# Nanobody substitutions against a winged helix-turn-helix regulator

The target is a winged helix-turn-helix transcriptional regulator from Candidatus Dojkabacteria bacterium.

Target: MLNYVSNYLHSRLTKSQTPNPNNIDELIKALGDPLRTRILEVLSNEKICVCELAENFGISRNLLSFHLKKLANVELLKVERDGNRIFYIINEKYKDLLTEYLNLLDNY

Starting nanobody, numbered sequentially rather than by an antibody scheme: EVQLQASGGGFVQPGGSLRLSCAASGYTFRIVYIGWFRQAPGKEREFVSAIFWPSGSSTYYADSVKGRFTISRDNSKNTVYLQMNSLRAEDTATYYCAPGRGFGRDPGRLPYSYWGQGTQVTVSS

All structures and binding changes here are computed predictions, not measurements.

## Variant 1

F29S+V32I+P107A vs. the template (the best design so far, initially the starting nanobody): predicted weaker. In the template's CDR1, F29 lies against target R38 and F57, and V32 against target E41 and N45. Binder P107 has no stable contact. The variant cannot be placed reliably, so its contacts offer no explanation.

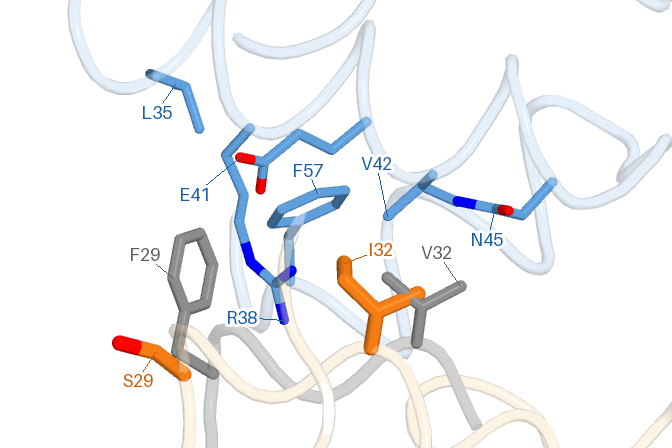
V32I and F29S near target R38, E41, N45 and F57, with old side chains gray, new ones orange and target residues blue. In every panel, a dashed line is a polar contact in that particular model; the description keeps to bonds found in a majority of the models.

## Variant 2

In terms of predicted binding, Y33H+R101K+G102M is a step backward from the template. Binder Y33 hydrogen-bonds to target E46, while in CDR3, R101 pairs with target D106 and the G102 backbone bonds to target E41 and N45. No dependable complex emerges after the change. Histidine may lack the reach of tyrosine, or methionine may crowd the backbone's close approach.

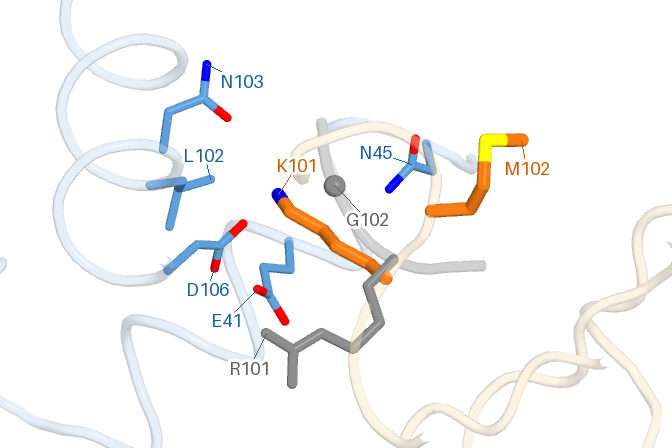
R101K and G102M near target E41, N45 and D106.

## Variant 3

The complex formed with I31V+F52L+R105L is predicted to be looser than with the template. Beforehand, the binder's I31 backbone bonds to target R38, F52 in CDR2 rests on target E46, and R105 bonds to the backbone of target N45. The new arrangement is uncertain, though losing the broad ring of F52 could contribute.

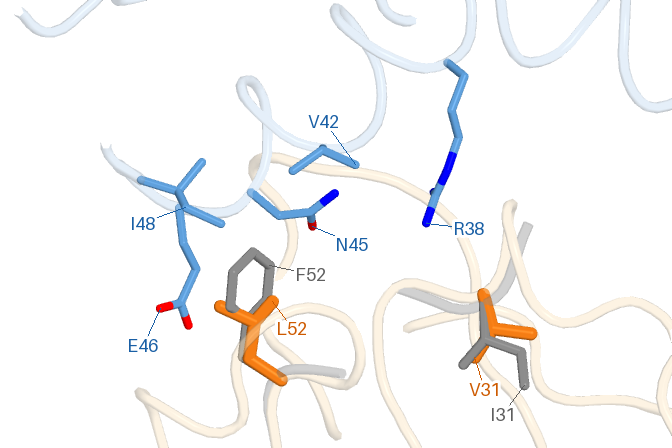
F52L and I31V overlaid on the earlier pose, near target R38, V42 and E46.

## Variant 4

F29S+R105G+D106N vs. the template: predicted much stronger. Binder S29 hydrogen-bonds to target R38 and still meets target F57. In CDR3, G105 only grazes target N45, which the arginine bonded to, and position 106 has no steady partner before or after. Binder R101 settles against target E41 as R30 loses its salt bridge there.

F29S also appears in the weaker variant 1, so its companions seem to matter, and glycine may let CDR3 sit more comfortably. All three substitutions carry forward in the new template.

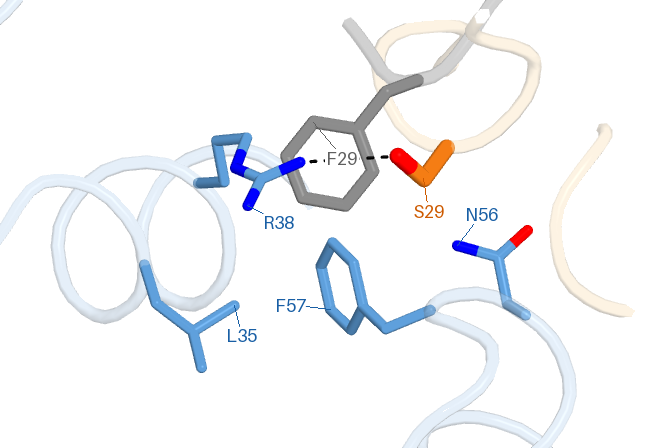
F29S near target R38, N56 and F57.

## Variant 5

For modelled binding, V32I+L110V+P111D is neither a gain nor a loss. The larger I32 adds target V42 to the valine's contacts with target E41 and N45. Binder position 110 still just brushes N45, and 111 stays uninvolved. Binder R30 gains salt bridges to target E41 and D106, but F52 and R101 lose some packing, so the effects may cancel. The template stays.

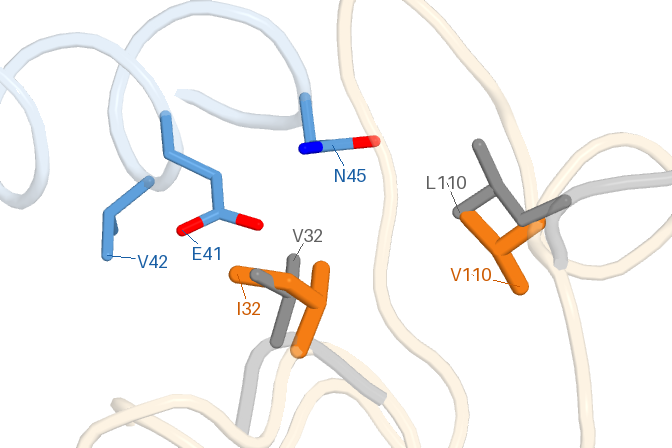
V32I and L110V near target E41, V42 and N45.

## Variant 6

The complex with the binder bearing R30W+V32I+G108E is expected to be tighter than with the template. Binder I32 again extends to target V42, a suitable partner for its extra methyl group, and S29 gains a backbone hydrogen bond to target N56. Neither W30 nor E108 holds a steady contact, but replacing R30 takes a positive charge away from target R38, which may relieve repulsion. No single substitution can be credited, and together they make the new template.

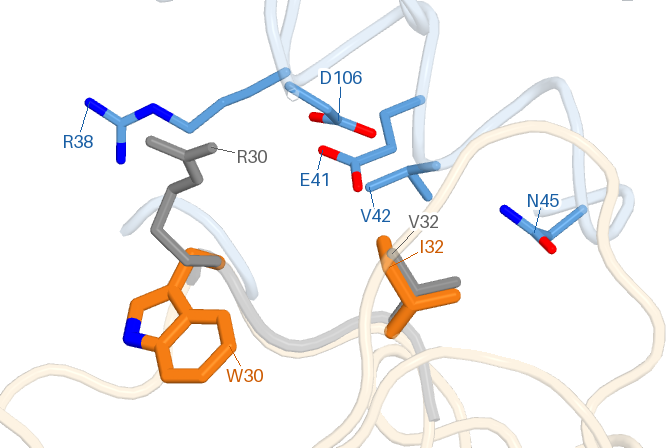
V32I and R30W near target R38, E41, V42 and N45.

## Variant 7

F52W+S55T+R101F vs. the template: predicted much weaker. In the template, F52 covers target V42, E46 and I48, S55 sits against I48, and R101 forms a salt bridge with target E41. The variant has no trustworthy placement. Phenylalanine cannot replace that charge pair, and the bulkier CDR2 residues may fit poorly.

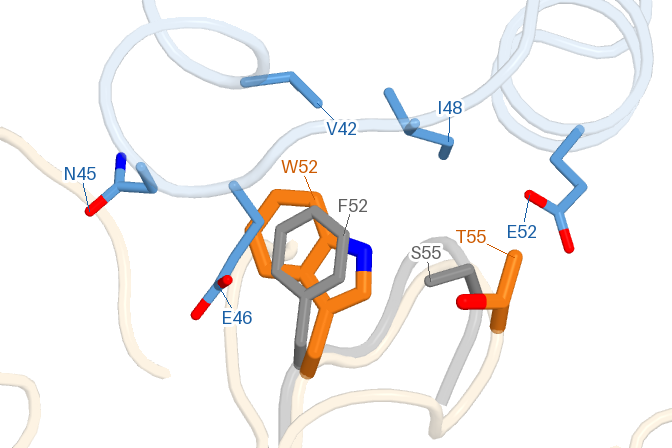
F52W and S55T overlaid on the earlier pose, near target V42, E46 and I48.

## Variant 8

In predicted binding, S29P+Y33F+W53Q is a step down from the template. Binder P29 keeps the backbone bond to target N56, and Q53 gives up only a faint contact with it. F33 still leans on target N45 but has no hydroxyl for target E46, and binder Y27 loses its bond to target R38. Those missing hydrogen bonds plausibly outweigh the contacts gained elsewhere.

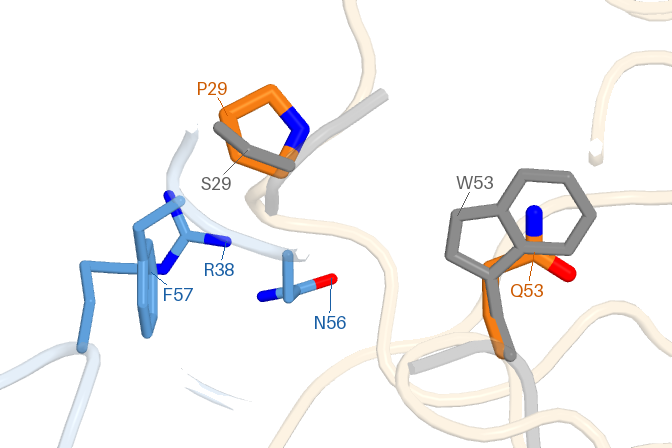
S29P and W53Q near target R38, N56 and F57.

## Variant 9

With S29T+S55D+F103M, the modelled complex is far looser than with the template. The template's S29 meets target N56 and F57, S55 meets target I48, and F103 nestles among target S44, L98, T99 and L102. The variant finds no clear binding mode. Aspartate may be unwelcome beside nonpolar I48, and flexible methionine may fill the leucine-lined patch less well than a ring.

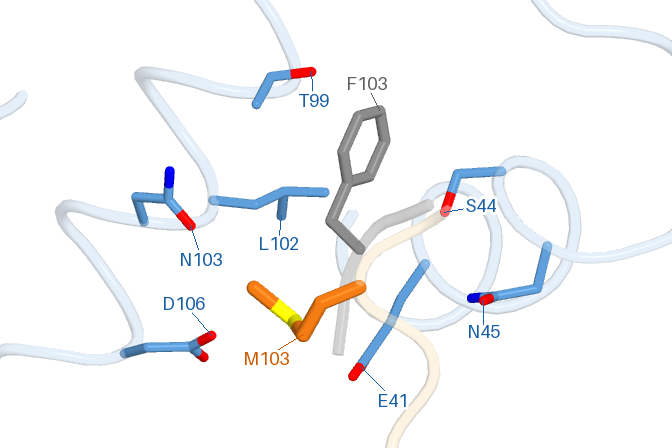
F103M overlaid on the earlier pose, near target S44, T99 and L102.

## Variant 10

P54A+F103L+L110E vs. the template: computed to be much weaker. Binder P54 normally rests on target N56, F103 fills the patch around target L102, and L110 skims target N45. The new contacts cannot be trusted, but alanine could loosen CDR2, and leucine offers less surface than phenylalanine.

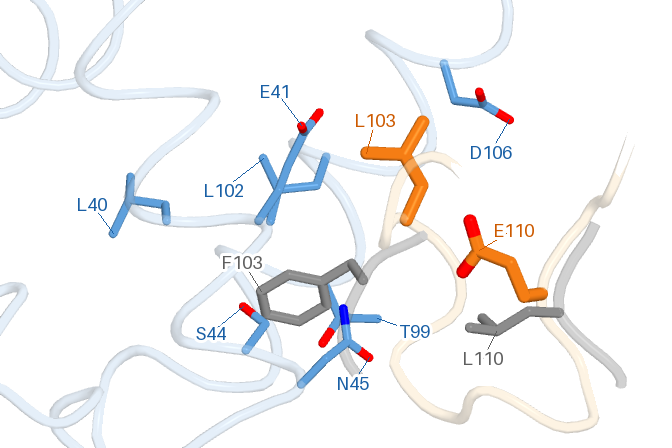
F103L and L110E near target S44, N45, T99 and L102.

## Variant 11

In terms of expected binding, F52M+S58D+G102S is a large step backward. In the template, F52 lies over target E46, S58 hydrogen-bonds to it, and G102 bonds through its backbone to target E41 and N45. The variant does not dock convincingly. One suspect is D58, which would put a negative charge beside that of E46.

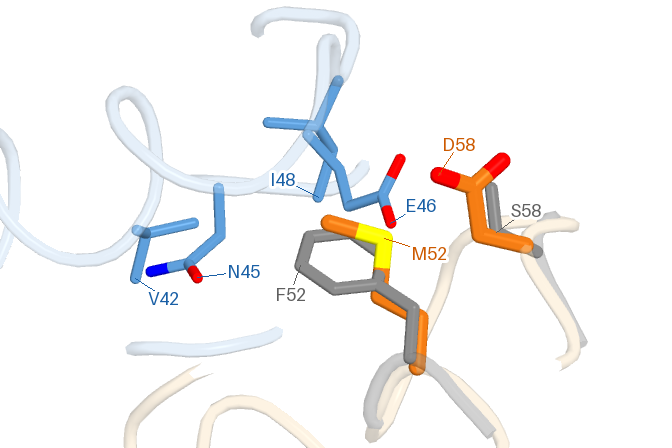
F52M and S58D overlaid on the earlier pose, near target V42, E46 and I48.

## Variant 12

The complex carrying S55D+R101K+G102K is predicted to be far looser than the template's. The affected contacts are with target I48, E41 and N45, and no reliable structure shows what replaces them. K101 conserves the charge, so the aspartate by target I48 and the long side chain replacing G102 look like the more disruptive changes.

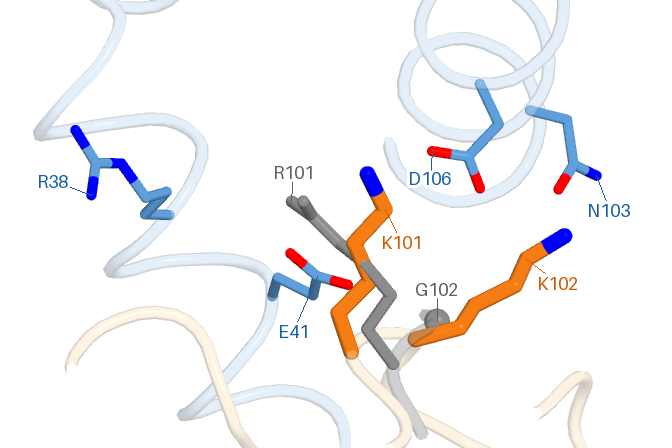
R101K and G102K overlaid on the earlier pose, near target R38, E41 and D106.

## Variant 13

Y27F+I32L+R101H vs. the template: predicted much weaker. Each substitution costs a contact. Without its hydroxyl, binder F27 drops the hydrogen bond to target R38. L32, branched differently from isoleucine, keeps target E41 and V42 but misses N45. H101, shorter than arginine and mostly neutral, loses both the packing and the salt bridge with target E41.

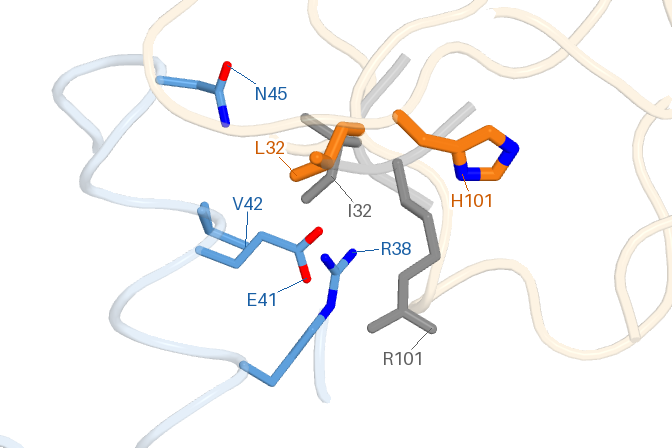
I32L and R101H near target E41, V42 and N45.

## Variant 14

For computed binding, Y27F+S57R+L110I is a setback relative to the template. Binder R57 forms salt bridges with target E46 and E52, where serine had no partner. However, F27 again lets go of target R38, Y33 switches its bond from target E46 to N45, and F52 and S55 leave target I48. I110 loses a marginal contact. The new charge pairs apparently do not repay these losses.

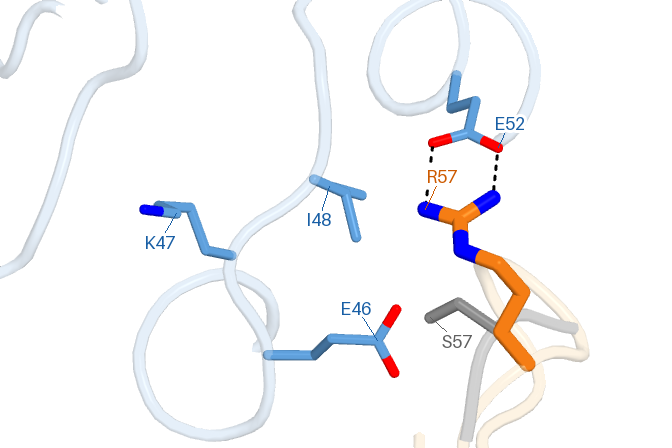
S57R near target E46, I48 and E52.

## Variant 15

With S29T+W53Y+G102K, the complex is expected to be much looser than with the template. Binder T29 trades target N56 and F57 for a backbone bond to R38, and Y53 loses a light touch on N56. K102 reaches target N103 and D106 but gives up the glycine's backbone bonds to target E41 and N45. Binder G105 and Y27 lose their hydrogen bonds too. This suggests that a side chain at 102 unseats CDR3.

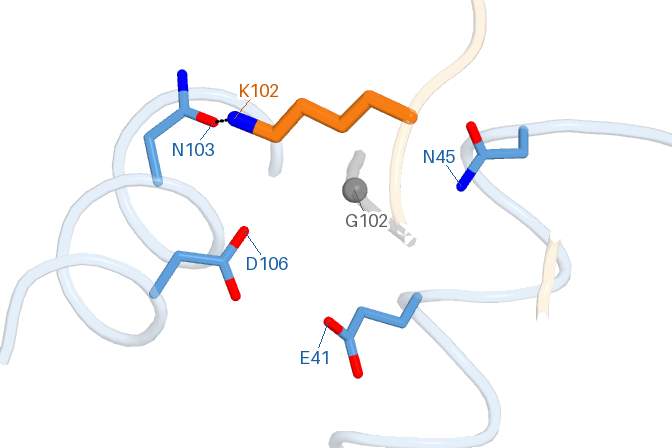
G102K near target E41, N45, N103 and D106.

## Variant 16

S58T+R101K+F103Y vs. the template: modelled as weaker. Binder T58 preserves the bond to target E46. K101 moves its salt bridge from target E41 to D106 and comes close to the like charge of target R38, which binder Y27 releases. Y103 also bonds to target D106, leaving target S44, L98 and T99. Its hydroxyl may draw the ring out of that patch.

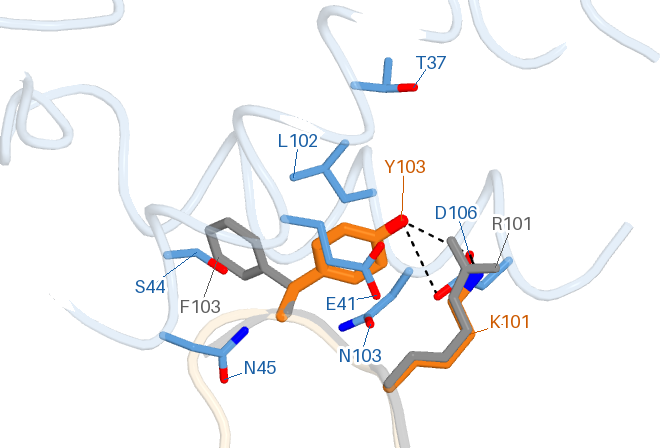
F103Y and R101K near target E41, L102, N103 and D106.

## Variant 17

In predicted binding, P54S+S55D+G105M is a major step backward. The template's P54 and S55 rest on target N56 and I48, and its G105 backbone bonds to target N45. The variant's placement is unresolved, as in every case with S55D. Repulsion from nearby target E52 could contribute, although S55D never appears alone.

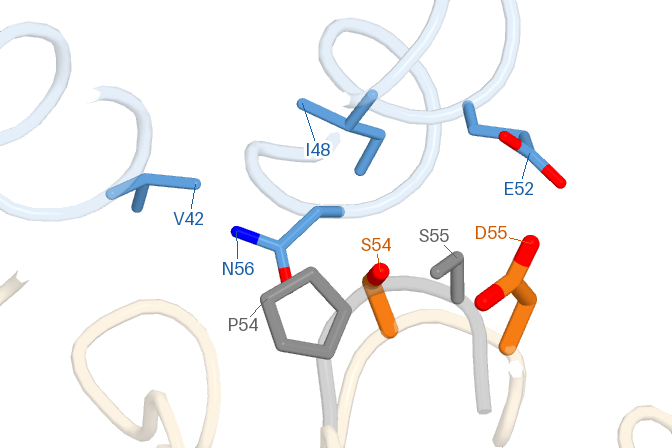
P54S and S55D overlaid on the earlier pose, near target I48, E52 and N56.

## Variant 18

The complex formed with Y27W+Y33H+G105H is computed to be far looser than with the template. Binder W27 only grazes target R38, and H33 stays on target N45 without bonding to E46, so both tyrosine hydrogen bonds are gone. H105 engages target S44 in place of the glycine's backbone bond to N45, which seems too little compensation.

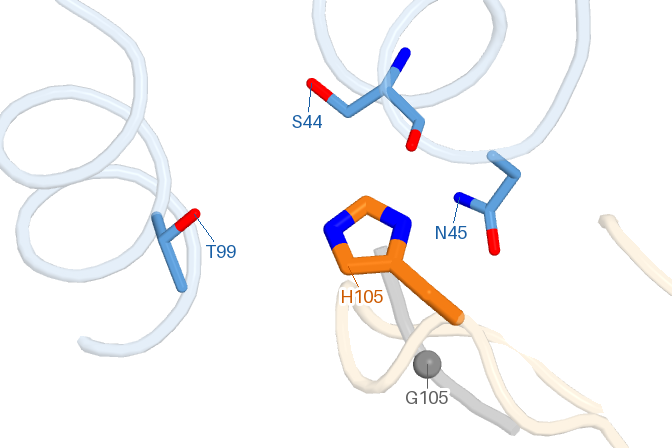
G105H near target S44, N45 and T99.

## Variant 19

Y33R+S58A+F103V vs. the template: predicted much weaker. Target E46 loses its hydrogen bonds from binder positions 33, 58 and 60: R33 bonds to target N45 instead, A58 has no hydroxyl, and Y60 disengages. The smaller V103 stays near target L102 but misses L98, and binder Y27 and S29 also lose bonds. New CDR3 backbone bonds to target N103 and D106 apparently cannot make up the difference.

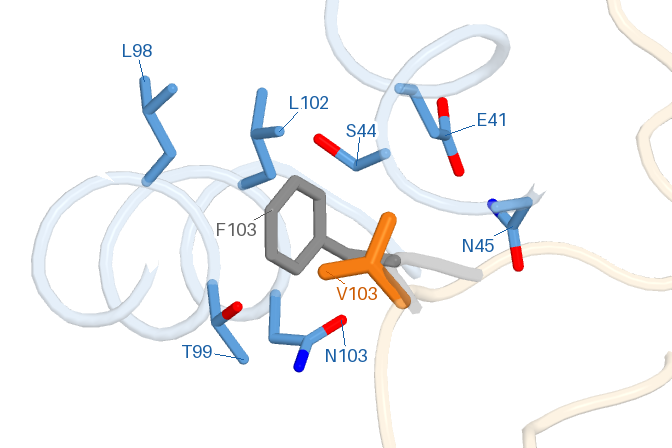
F103V near target S44, L98, T99 and L102.

## What the predictions favor

The best design is variant 6, which carries F29S+R30W+V32I+R105G+D106N+G108E. It is predicted to bind much better than the start, with moderate confidence in its interface.

Final sequence: EVQLQASGGGFVQPGGSLRLSCAASGYTSWIIYIGWFRQAPGKEREFVSAIFWPSGSSTYYADSVKGRFTISRDNSKNTVYLQMNSLRAEDTATYYCAPGRGFGGNPERLPYSYWGQGTQVTVSS

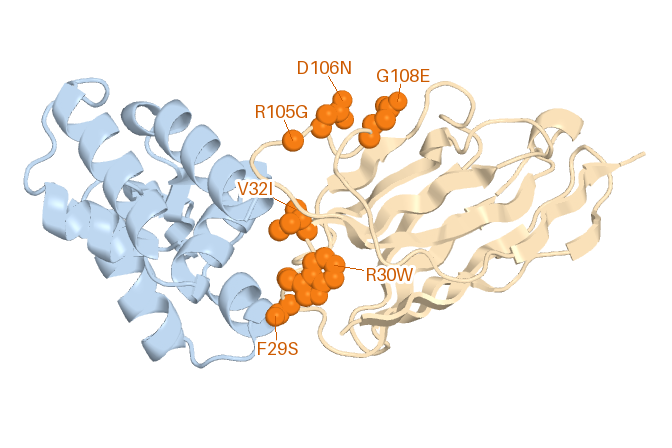
The final complex, with the target pale blue, the binder pale orange and side chains that differ from the start as orange spheres.

Because substitutions always come in groups, preferences at single positions are inferences. In CDR1, the predictions favor tyrosine at 27 to bond with target R38, serine at 29 beside target N56 and F57, and isoleucine at 32 against target V42. An uncharged residue at 30 may also help. Target E46 is best served by hydroxyl groups from binder Y33, S58 and Y60, while F52, P54 and S55 cover target V42, I48 and N56.

In CDR3, they favor arginine at 101 for target E41 and phenylalanine at 103 for the patch around target L98 and L102. Glycines at 102, 104 and 105 let the backbone bond to target E41, S44 and N45.

The predictions argue against adding a side chain at binder position 102, placing aspartate at 55 or 58, removing the hydroxyls at 27 and 33, or gaining salt bridges at the expense of existing packing and hydrogen bonds.